The binder covers a mostly helical face of a DinB-like domain-containing protein from Planctomycetota. A hydrophobic patch lies at its center, with arginines and a lysine around the rim and a cluster of histidines at one end.

Target sequence: MLDIALKQICFAREITLSLLDGLSDDDYFAMPVGSPTHIAWQVGHLAMAEYGLCLFRMRGRQPDDLQLMPGAIRKAFSRGSVPEADRSKNPSVAEIRALMTKIHEQVLVELPALPAAVLEEPTEMPYTATPTKLGALLFCAQHELLHAGQIGLLRRLLGKPPIR

Starting binder, an 84-residue minibinder: MARRIDFSNPEDRRRVRELVAELVGGDLATVRRIVRELDRLGGINEESVDELDELLAERAAELDPELRRELNRLMERFWMELIG

Predicted structure:
Amino acid sequence: MLDIALKQICFAREITLSLLDGLSDDDYFAMPVGSPTHIAWQVGHLAMAEYGLCLFRMRGRQPDDLQLMPGAIRKAFSRGSVPEADRSKNPSVAEIRALMTKIHEQVLVELPALPAAVLEEPTEMPYTATPTKLGALLFCAQHELLHAGQIGLLRRLLGKPPIR
Amino acid sequence: MARRIDFSNPEDRRRVRELVAELVGGDLATVRRIVRELDRLGGINEESVDELDELLAERAAELDPELRRELNRLMERFWMELIG
């Protein structure tokens, strides 16, 4: 089951990355047709969510996690935050992309080493169809695809050619 | 038993801010008391979470496993609301 969750997480990420291909830095912060969100927020939010679901949920927040997921990133990209339209008040696209990559690489290091007993631990939080920590891992891929759909819509509103 | 915090209520937000201010400057016994009070009240919010992050990062040597677990429980509830 863990290997299936990892495959789903990786496949969802491949879809996201394909949708980001060919976008300029200006495209990341564009809010076409009065959109309440932009691609940079979507990318930052996915990084934060992957950290929360695949690292924090599995082993708690550790002292070194401040470097992996700083408070400023959490504040900028959490559910309920207002996407900042002023590009100069955001991290750069390179910084946001590097964060997404760093967290995903850490997930690929930590998840294969998880004891099977951890995956069976109950979870009381909403957002999982299966009431265990394995359910949180499976939700990570599902959540990413929800946001990939939003990125795909934003691409089309910006006039970008279809990816798939 | 205690009334749950309502973060739309300014008085409740102030109460949480005051508790978190004591936590940052507190010795281990004070930190444990405040963490348990915050849990009883229903948690923390965006205004207060950075202080718990600082505690987990910068005062790690003072935190026994039980206190670290209690802090992480408080943090986890907050974090899961940020995903969506």
């Amino acid at each position: 089951m863990l290997d299936i969750a990892l495959k789903q997480i990786c496949f969802a990420r491949e879809i996201t990355l394909s949708l980001l291909d060919g976008l300029s830095d200006d495209d990341y912060f564009a809010m076409p047709v009065g959109s309440p969100t932009h691609i940079a927020w979507q990318v930052g939010h996915l990084a934060m969510a992957e950290y929360g679901l695949c690292l924090f949920r599995m082993r708690g927040r550790q002292p070194d996690d401040l470097q992996l997921m700083p408070g400023a990133i959490r504040k900028a990209f959490s559910r309920g935050s207002v996407p900042e339209a002023d590009r100069s008040k955001n991290p750069s696209v390179a910084e946001i992309r590097a964060l997404m990559t760093k967290i995903h690489e850490q997930v690929l290091v930590e998840l294969p080493a998880l004891p099977a007993a951890v995956l069976e631990e109950p979870t009381e939080m909403p957002y999982t169809a299966t009431p265990t920590k394995l359910g949180a891992l499976l939700f990570c891929a599902q959540h990413e695809l929800l946001h990939a759909g939003q990125i795909g819509l934003l691409r089309r509103l910006l006039g970008k050619p279809p990816i798939r | 038993m205690a009334r749950r915090i309502d973060f739309s209520n300014p008085e409740d937000r102030r109460r949480v801010r005051e508790l978190v201010a004591e936590l940052v400057g507190g010795d281990l016994a004070t930190v444990r008391r405040i963490v348990r009070e915050l849990d009883r009240l229903g948690g923390i919010n965006e205004e207060s979470v950075d202080e718990l992050d600082e505690l987990l990062a910068e005062r790690a040597a003072e935190l026994d496993p039980e206190l670290r677990r209690e802090l992480n429980r408080l943090m986890e509830r907050f974090w899961m609301e940020l995903i969506g």

All structures and binding effects here are computed rather than measured, and may be mistaken.

From helix 3, the binder's D50 and D53 form salt bridges among the target's R61, R74 and K75. On helix 4 and the tail, binder residues M75, W79, M80, L82 and I83 cover the patch around target M48, G52 and F56. Each mutant is built on and compared with the template, the best design so far.

F78Y+I83L against the target: probable impairment. The binder's Y78 rests on target R74, which F78 only grazed. Binder L83 keeps target A49 and L53 and gains a backbone hydrogen bond to R79, but loses G52 and H143. Isoleucine's branching may fit better here, though neither substitution is tested alone.

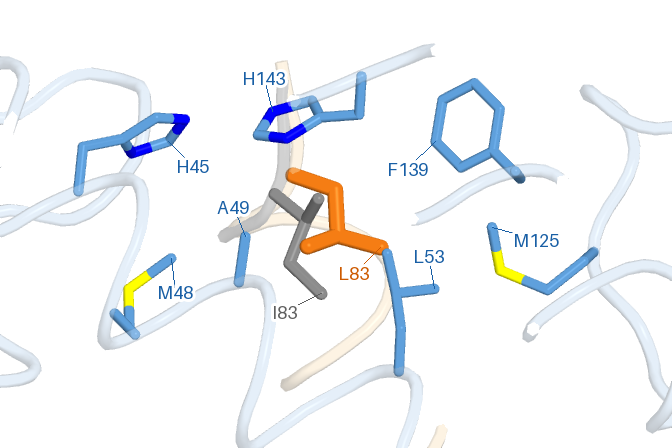
I83L near target A49, L53 and H143, with the old side chain gray, the new one orange and target residues blue. The close-ups each come from a single predicted structure, whose polar contacts are dashed; only those that persist from model to model count as bonds in the text.

Flag on D53K+N72D: possible large affinity loss. The model cannot place this mutant reliably. Binder D53 paired with target R61 and R74, which would likely repel a lysine, and binder N72 hydrogen-bonded to the R61 backbone.

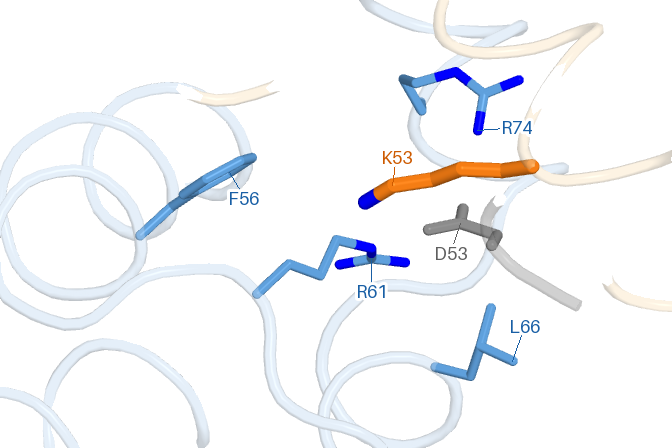
D53K laid onto the earlier design's pose, near target R61 and R74.

For D50E+M80L, the predicted verdict is an impaired binder. Binder E50 keeps the charge but loses the salt bridges to target R74 and K75. Binder L80 leaves target G52, R57 and M125 for P126 and Y127, and binder A57 and I83 also lose some packing. Conservative substitutions can still misplace a side chain.

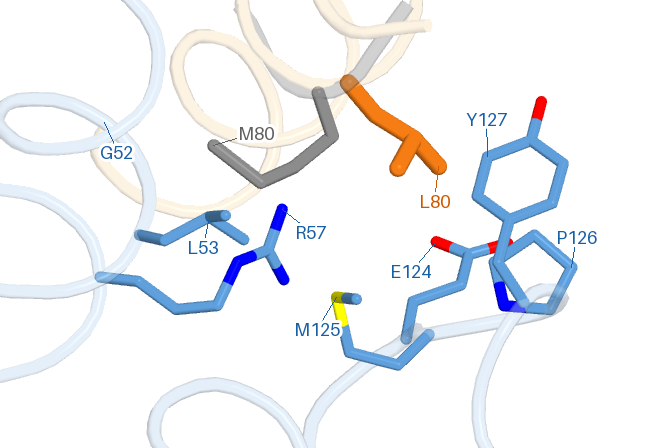
M80L among target G52, R57, M125, P126 and Y127.

Were the binder to take on D53E+L74V, the expected result would be better binding. The longer binder E53 keeps the salt bridge to target R61 and reaches L66, while giving up R74. Binder position 74 has no lasting target contact either way. Elsewhere, binder E46 and W79 pick up target K75 and R61 respectively, while binder A57 loses target L66 and W79 loses M48. Credit cannot be divided, and both substitutions enter the template.

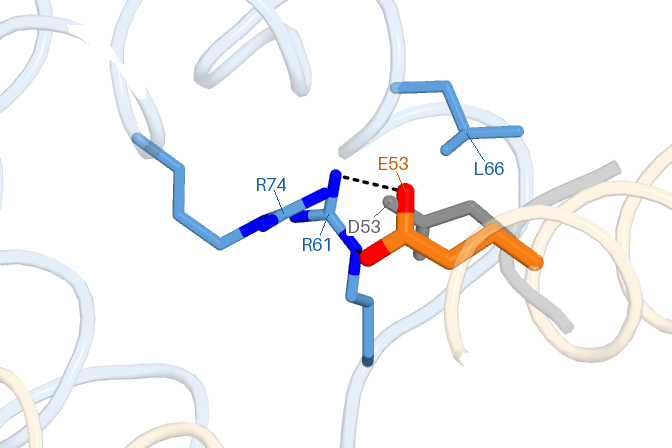
D53E beside target R61, L66 and R74.

N72S+L82F against the target: probable severe impairment, with no dependable binding mode. Serine may be too short for binder N72's hydrogen bond to the target R61 backbone. Phenylalanine may crowd the space by target R74 and S78 that binder L82 occupied.

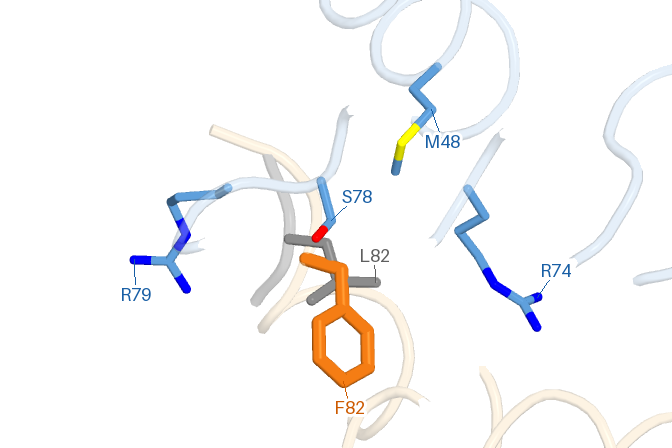
L82F near target M48, R74, S78 and R79.

Flag on L82E+G84Q: possible large affinity loss. The complex is too uncertain to read new contacts. A charge replaces binder L82's nonpolar packing, and a side chain appears where the backbone of binder G84 hydrogen-bonded to target H45, H143 and H147. Either could be responsible.

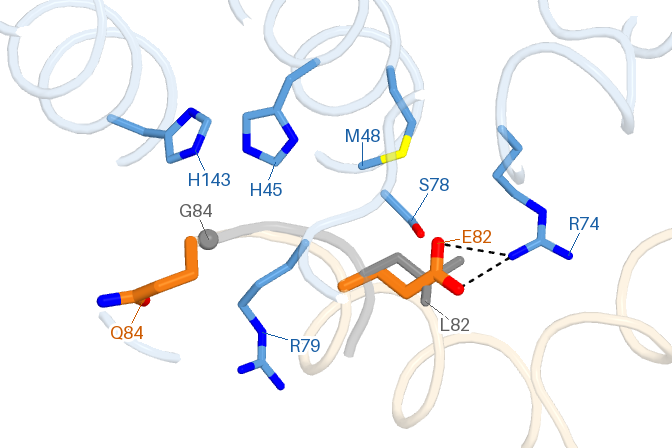
L82E+G84Q near target H45, R74, S78 and H143.

The computed verdict on E76Y+L82Y is a far weaker binder, with no settled position on the target. Tyrosine cannot replace binder E76's salt bridge to target R57, and the ring at binder position 82 may be too bulky.

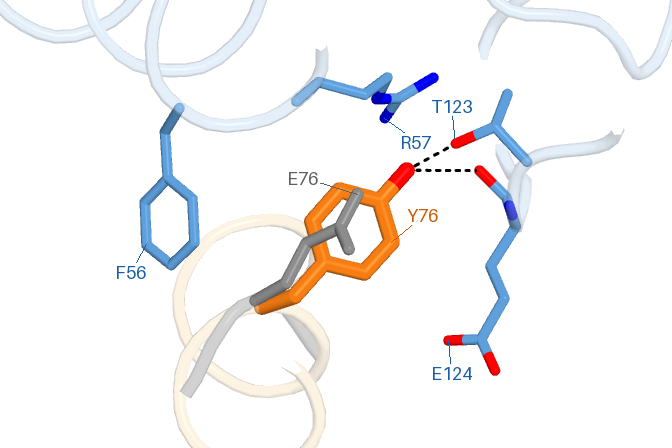
E76Y near target F56, R57 and E124.

With L82Q+G84L, predicted binding would stay about the same. Binder Q82 preserves leucine's packing and its backbone bond to target R79, and adds M48 contact and a hydrogen bond to S78. Binder L84 trades the target histidines for F139 and a backbone bond to R79. Gains and losses may cancel, and the template stays as it is.

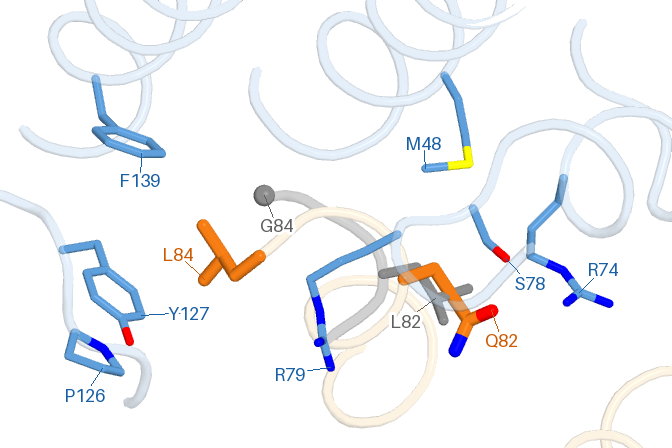
L82Q+G84L near target M48, S78, R79 and F139.

F78L+L82K against the target: probable severe impairment. No trustworthy complex emerges. In the template, binder F78 and L82 both lean on target R74, and a lysine at 82 would put positive charge close to that arginine and R79.

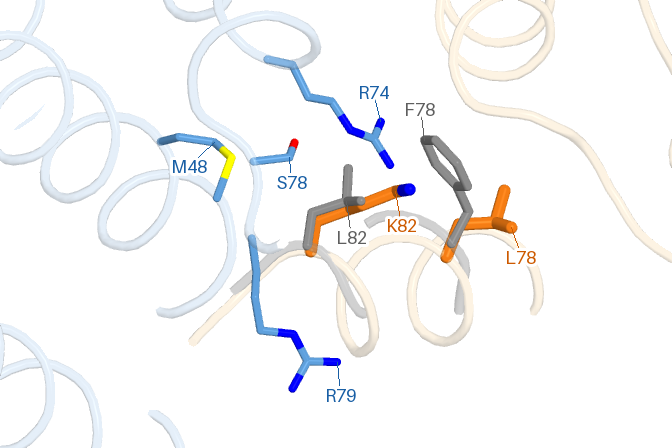
L82K+F78L near target R74, S78 and R79.

Flag on D50E+F78R: possible large affinity loss, with the binder's placement unresolved. Glutamate at binder position 50 has already lost the salt bridges to target R74 and K75 in one mutant, and binder R78 would bring a like charge toward R74.

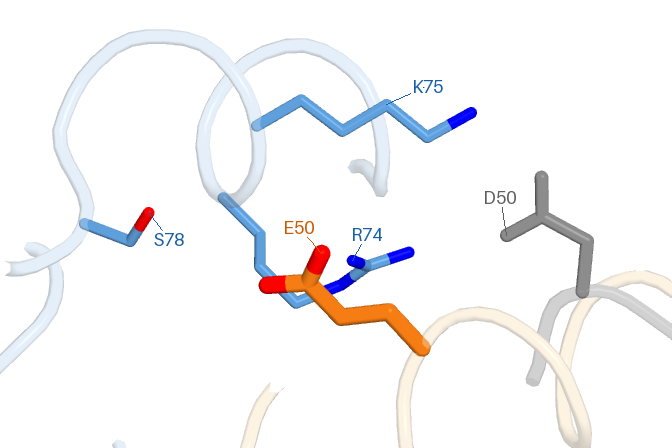
D50E laid onto the earlier design's pose, near target R74 and K75.

For M80L+G84S, the predicted verdict is a greatly impaired binder that finds no reliable fit. Leucine may lack the reach of binder M80 across target G52, R57 and M125. Serine could disturb the binder's terminal hydrogen bonds, although the mutant with leucine at 84 held its ground.

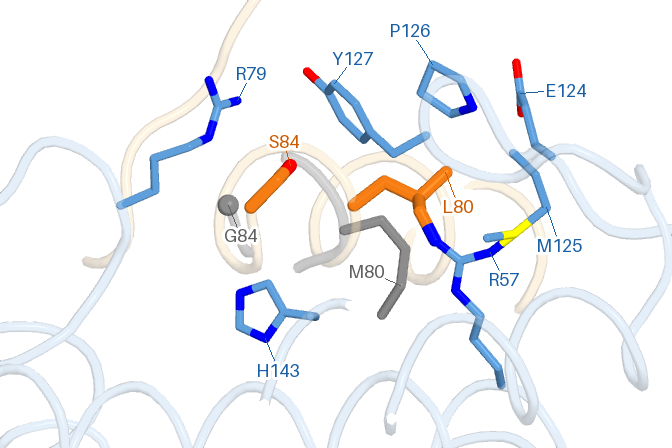
M80L+G84S near target R57, M125 and H143.

Were the binder to take on M80T+L82Y, a large loss of binding would be expected. The model gives no firm placement. Short, polar threonine probably cannot fill binder M80's site by target G52 and M125, and tyrosine again puts a ring at binder position 82.

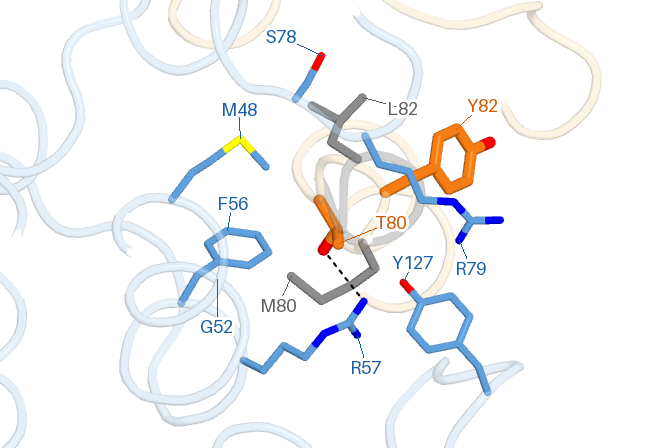
L82Y+M80T near target M48, G52, R57 and S78.

R73K+L82Y against the target: probable severe impairment, again without a credible complex. Binder R73 has no persistent target contact and lysine keeps its charge, so suspicion falls mainly on Y82, which replaces the leucine lying against target R74 and S78.

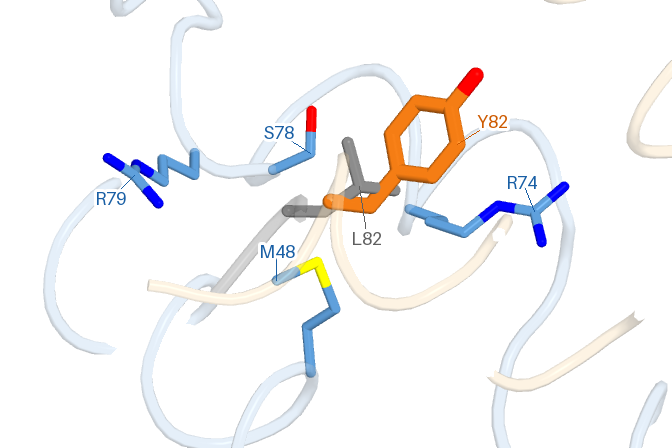
L82Y near target M48, R74, S78 and R79.

Flag on E51A+F78H: possible large affinity gain. Neither new binder residue holds a steady target contact, and H78 gives up F78's packing against target R74. Binder V49 now meets R74, binder E53 regains a salt bridge to it, and binder A57 returns to target L66. Binder E53 loses L66, and binder W79 loses target R61. Histidine may free R74 for helix 3, or alanine may stabilize that helix, but the contacts do not settle the cause. Both substitutions join the template.

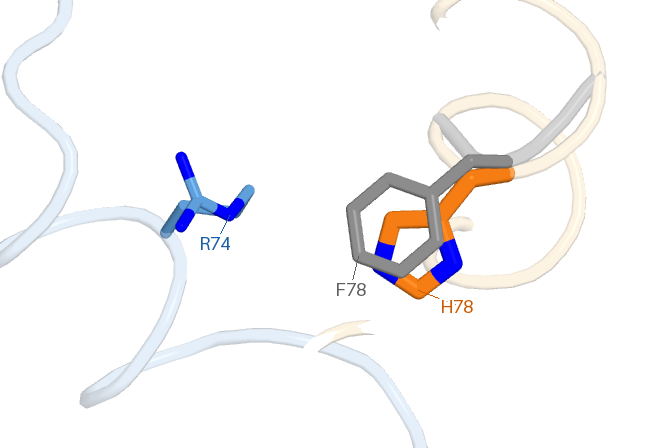
F78H beside target R74.

The computed verdict on E53S+L82T is a far weaker binder. Binder S53 offers only a hydrogen bond to target R61, in place of salt bridges to R61 and R74. Binder T82 keeps target S78 and the R79 backbone bond but loses R74, as does binder V49. This widespread release of R74 plausibly explains the drop.

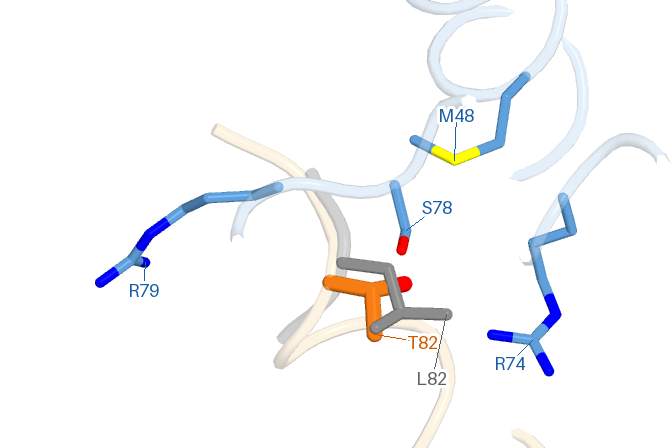
L82T near target R74, S78 and R79.

With N72R+I83D, predicted binding would fall sharply, and the binding mode is uncertain. Binder R72 would sit near target R61, a like charge. Binder D83 would bury a carboxylate where isoleucine covered target A49, G52 and L53.

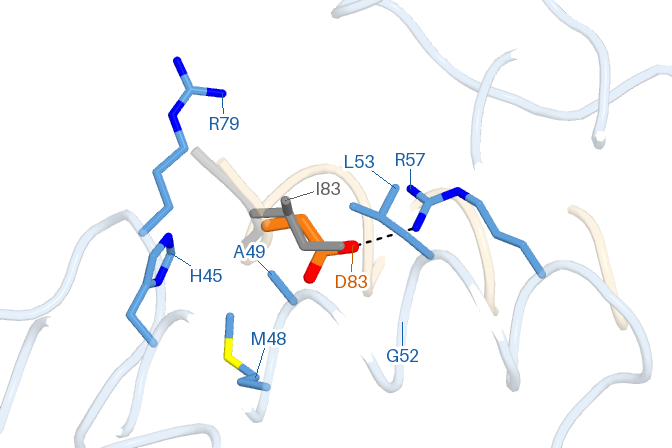
I83D near target A49, G52 and L53.

D50F+E81G against the target: probable severe impairment. Binder F50 touches target G71 but cannot form the salt bridges to R74 and K75. Binder G81 retains the backbone bond to target R79, though glycine may loosen the end of helix 4.

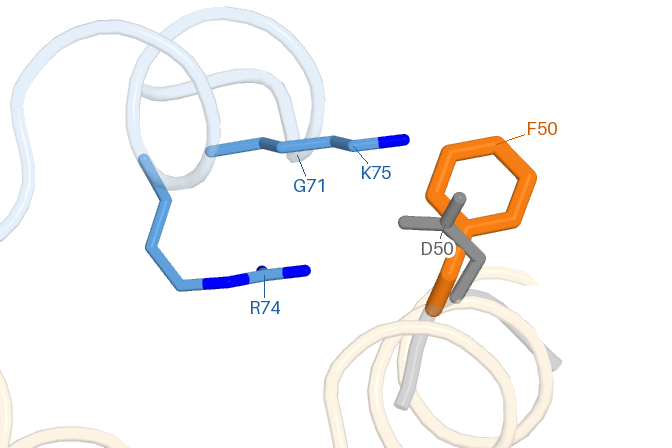
D50F near target G71, R74 and K75.

Flag on E46N+L56V: probably little change in affinity. Binder N46 swaps a salt bridge to target R74 for hydrogen bonds and touches K75. Binder V56 covers target R61, Q62 and P63 as leucine did, and binder A57 takes over the P63 contact from A60. The exchanges look roughly even, and the template is kept.

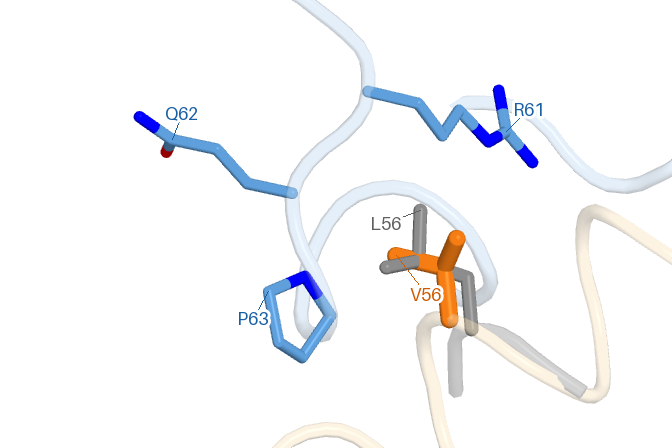
L56V against target R61, Q62 and P63.

The best design overall carries E51A+D53E+L74V+F78H. It is predicted to bind far better than the starting design, with a confidently modelled interface.

Final sequence: MARRIDFSNPEDRRRVRELVAELVGGDLATVRRIVRELDRLGGINEESVDALEELLAERAAELDPELRRELNRVMERHWMELIG

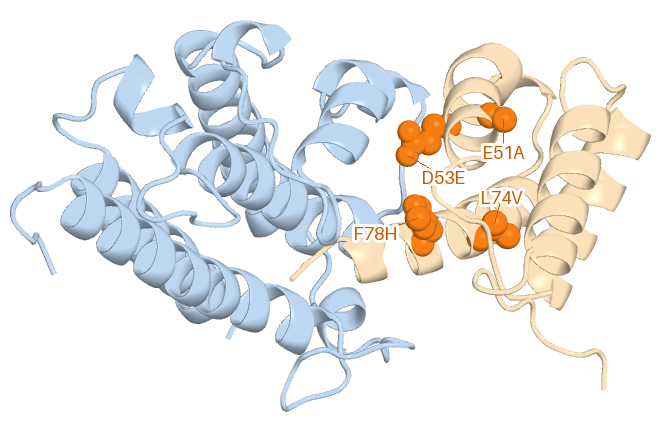
The final complex, with the target pale blue, the binder pale orange and side chains that differ from the start as orange spheres.

The predictions favor a binder that meets the target's basic rim with well-placed acids: aspartate at binder position 50 for target R74 and K75, glutamate at 53 for R61 and R74, and glutamate at 76 for R57. Length seems to matter along with charge, since both mutants with glutamate at 50 fare worse. Asparagine at binder position 72 supplies a hydrogen bond to the target R61 backbone.

Over the hydrophobic patch, the favored binder keeps M75, W79, M80 and I83, although the first two are never varied. Binder position 82 appears to suit a medium-sized, uncharged side chain, leucine or perhaps glutamine. Alanine at 51 and histidine at 78 are favored as a pair, while binder positions 46, 56 and 84 show some latitude.

Because every substitution comes with a partner, individual effects remain inferences. With that limit, the predictions argue against positive charge facing the target's arginines, removing the acids at binder positions 50, 53 or 76, replacing binder M80 or I83, and putting aromatic, charged or short branched side chains at binder position 82.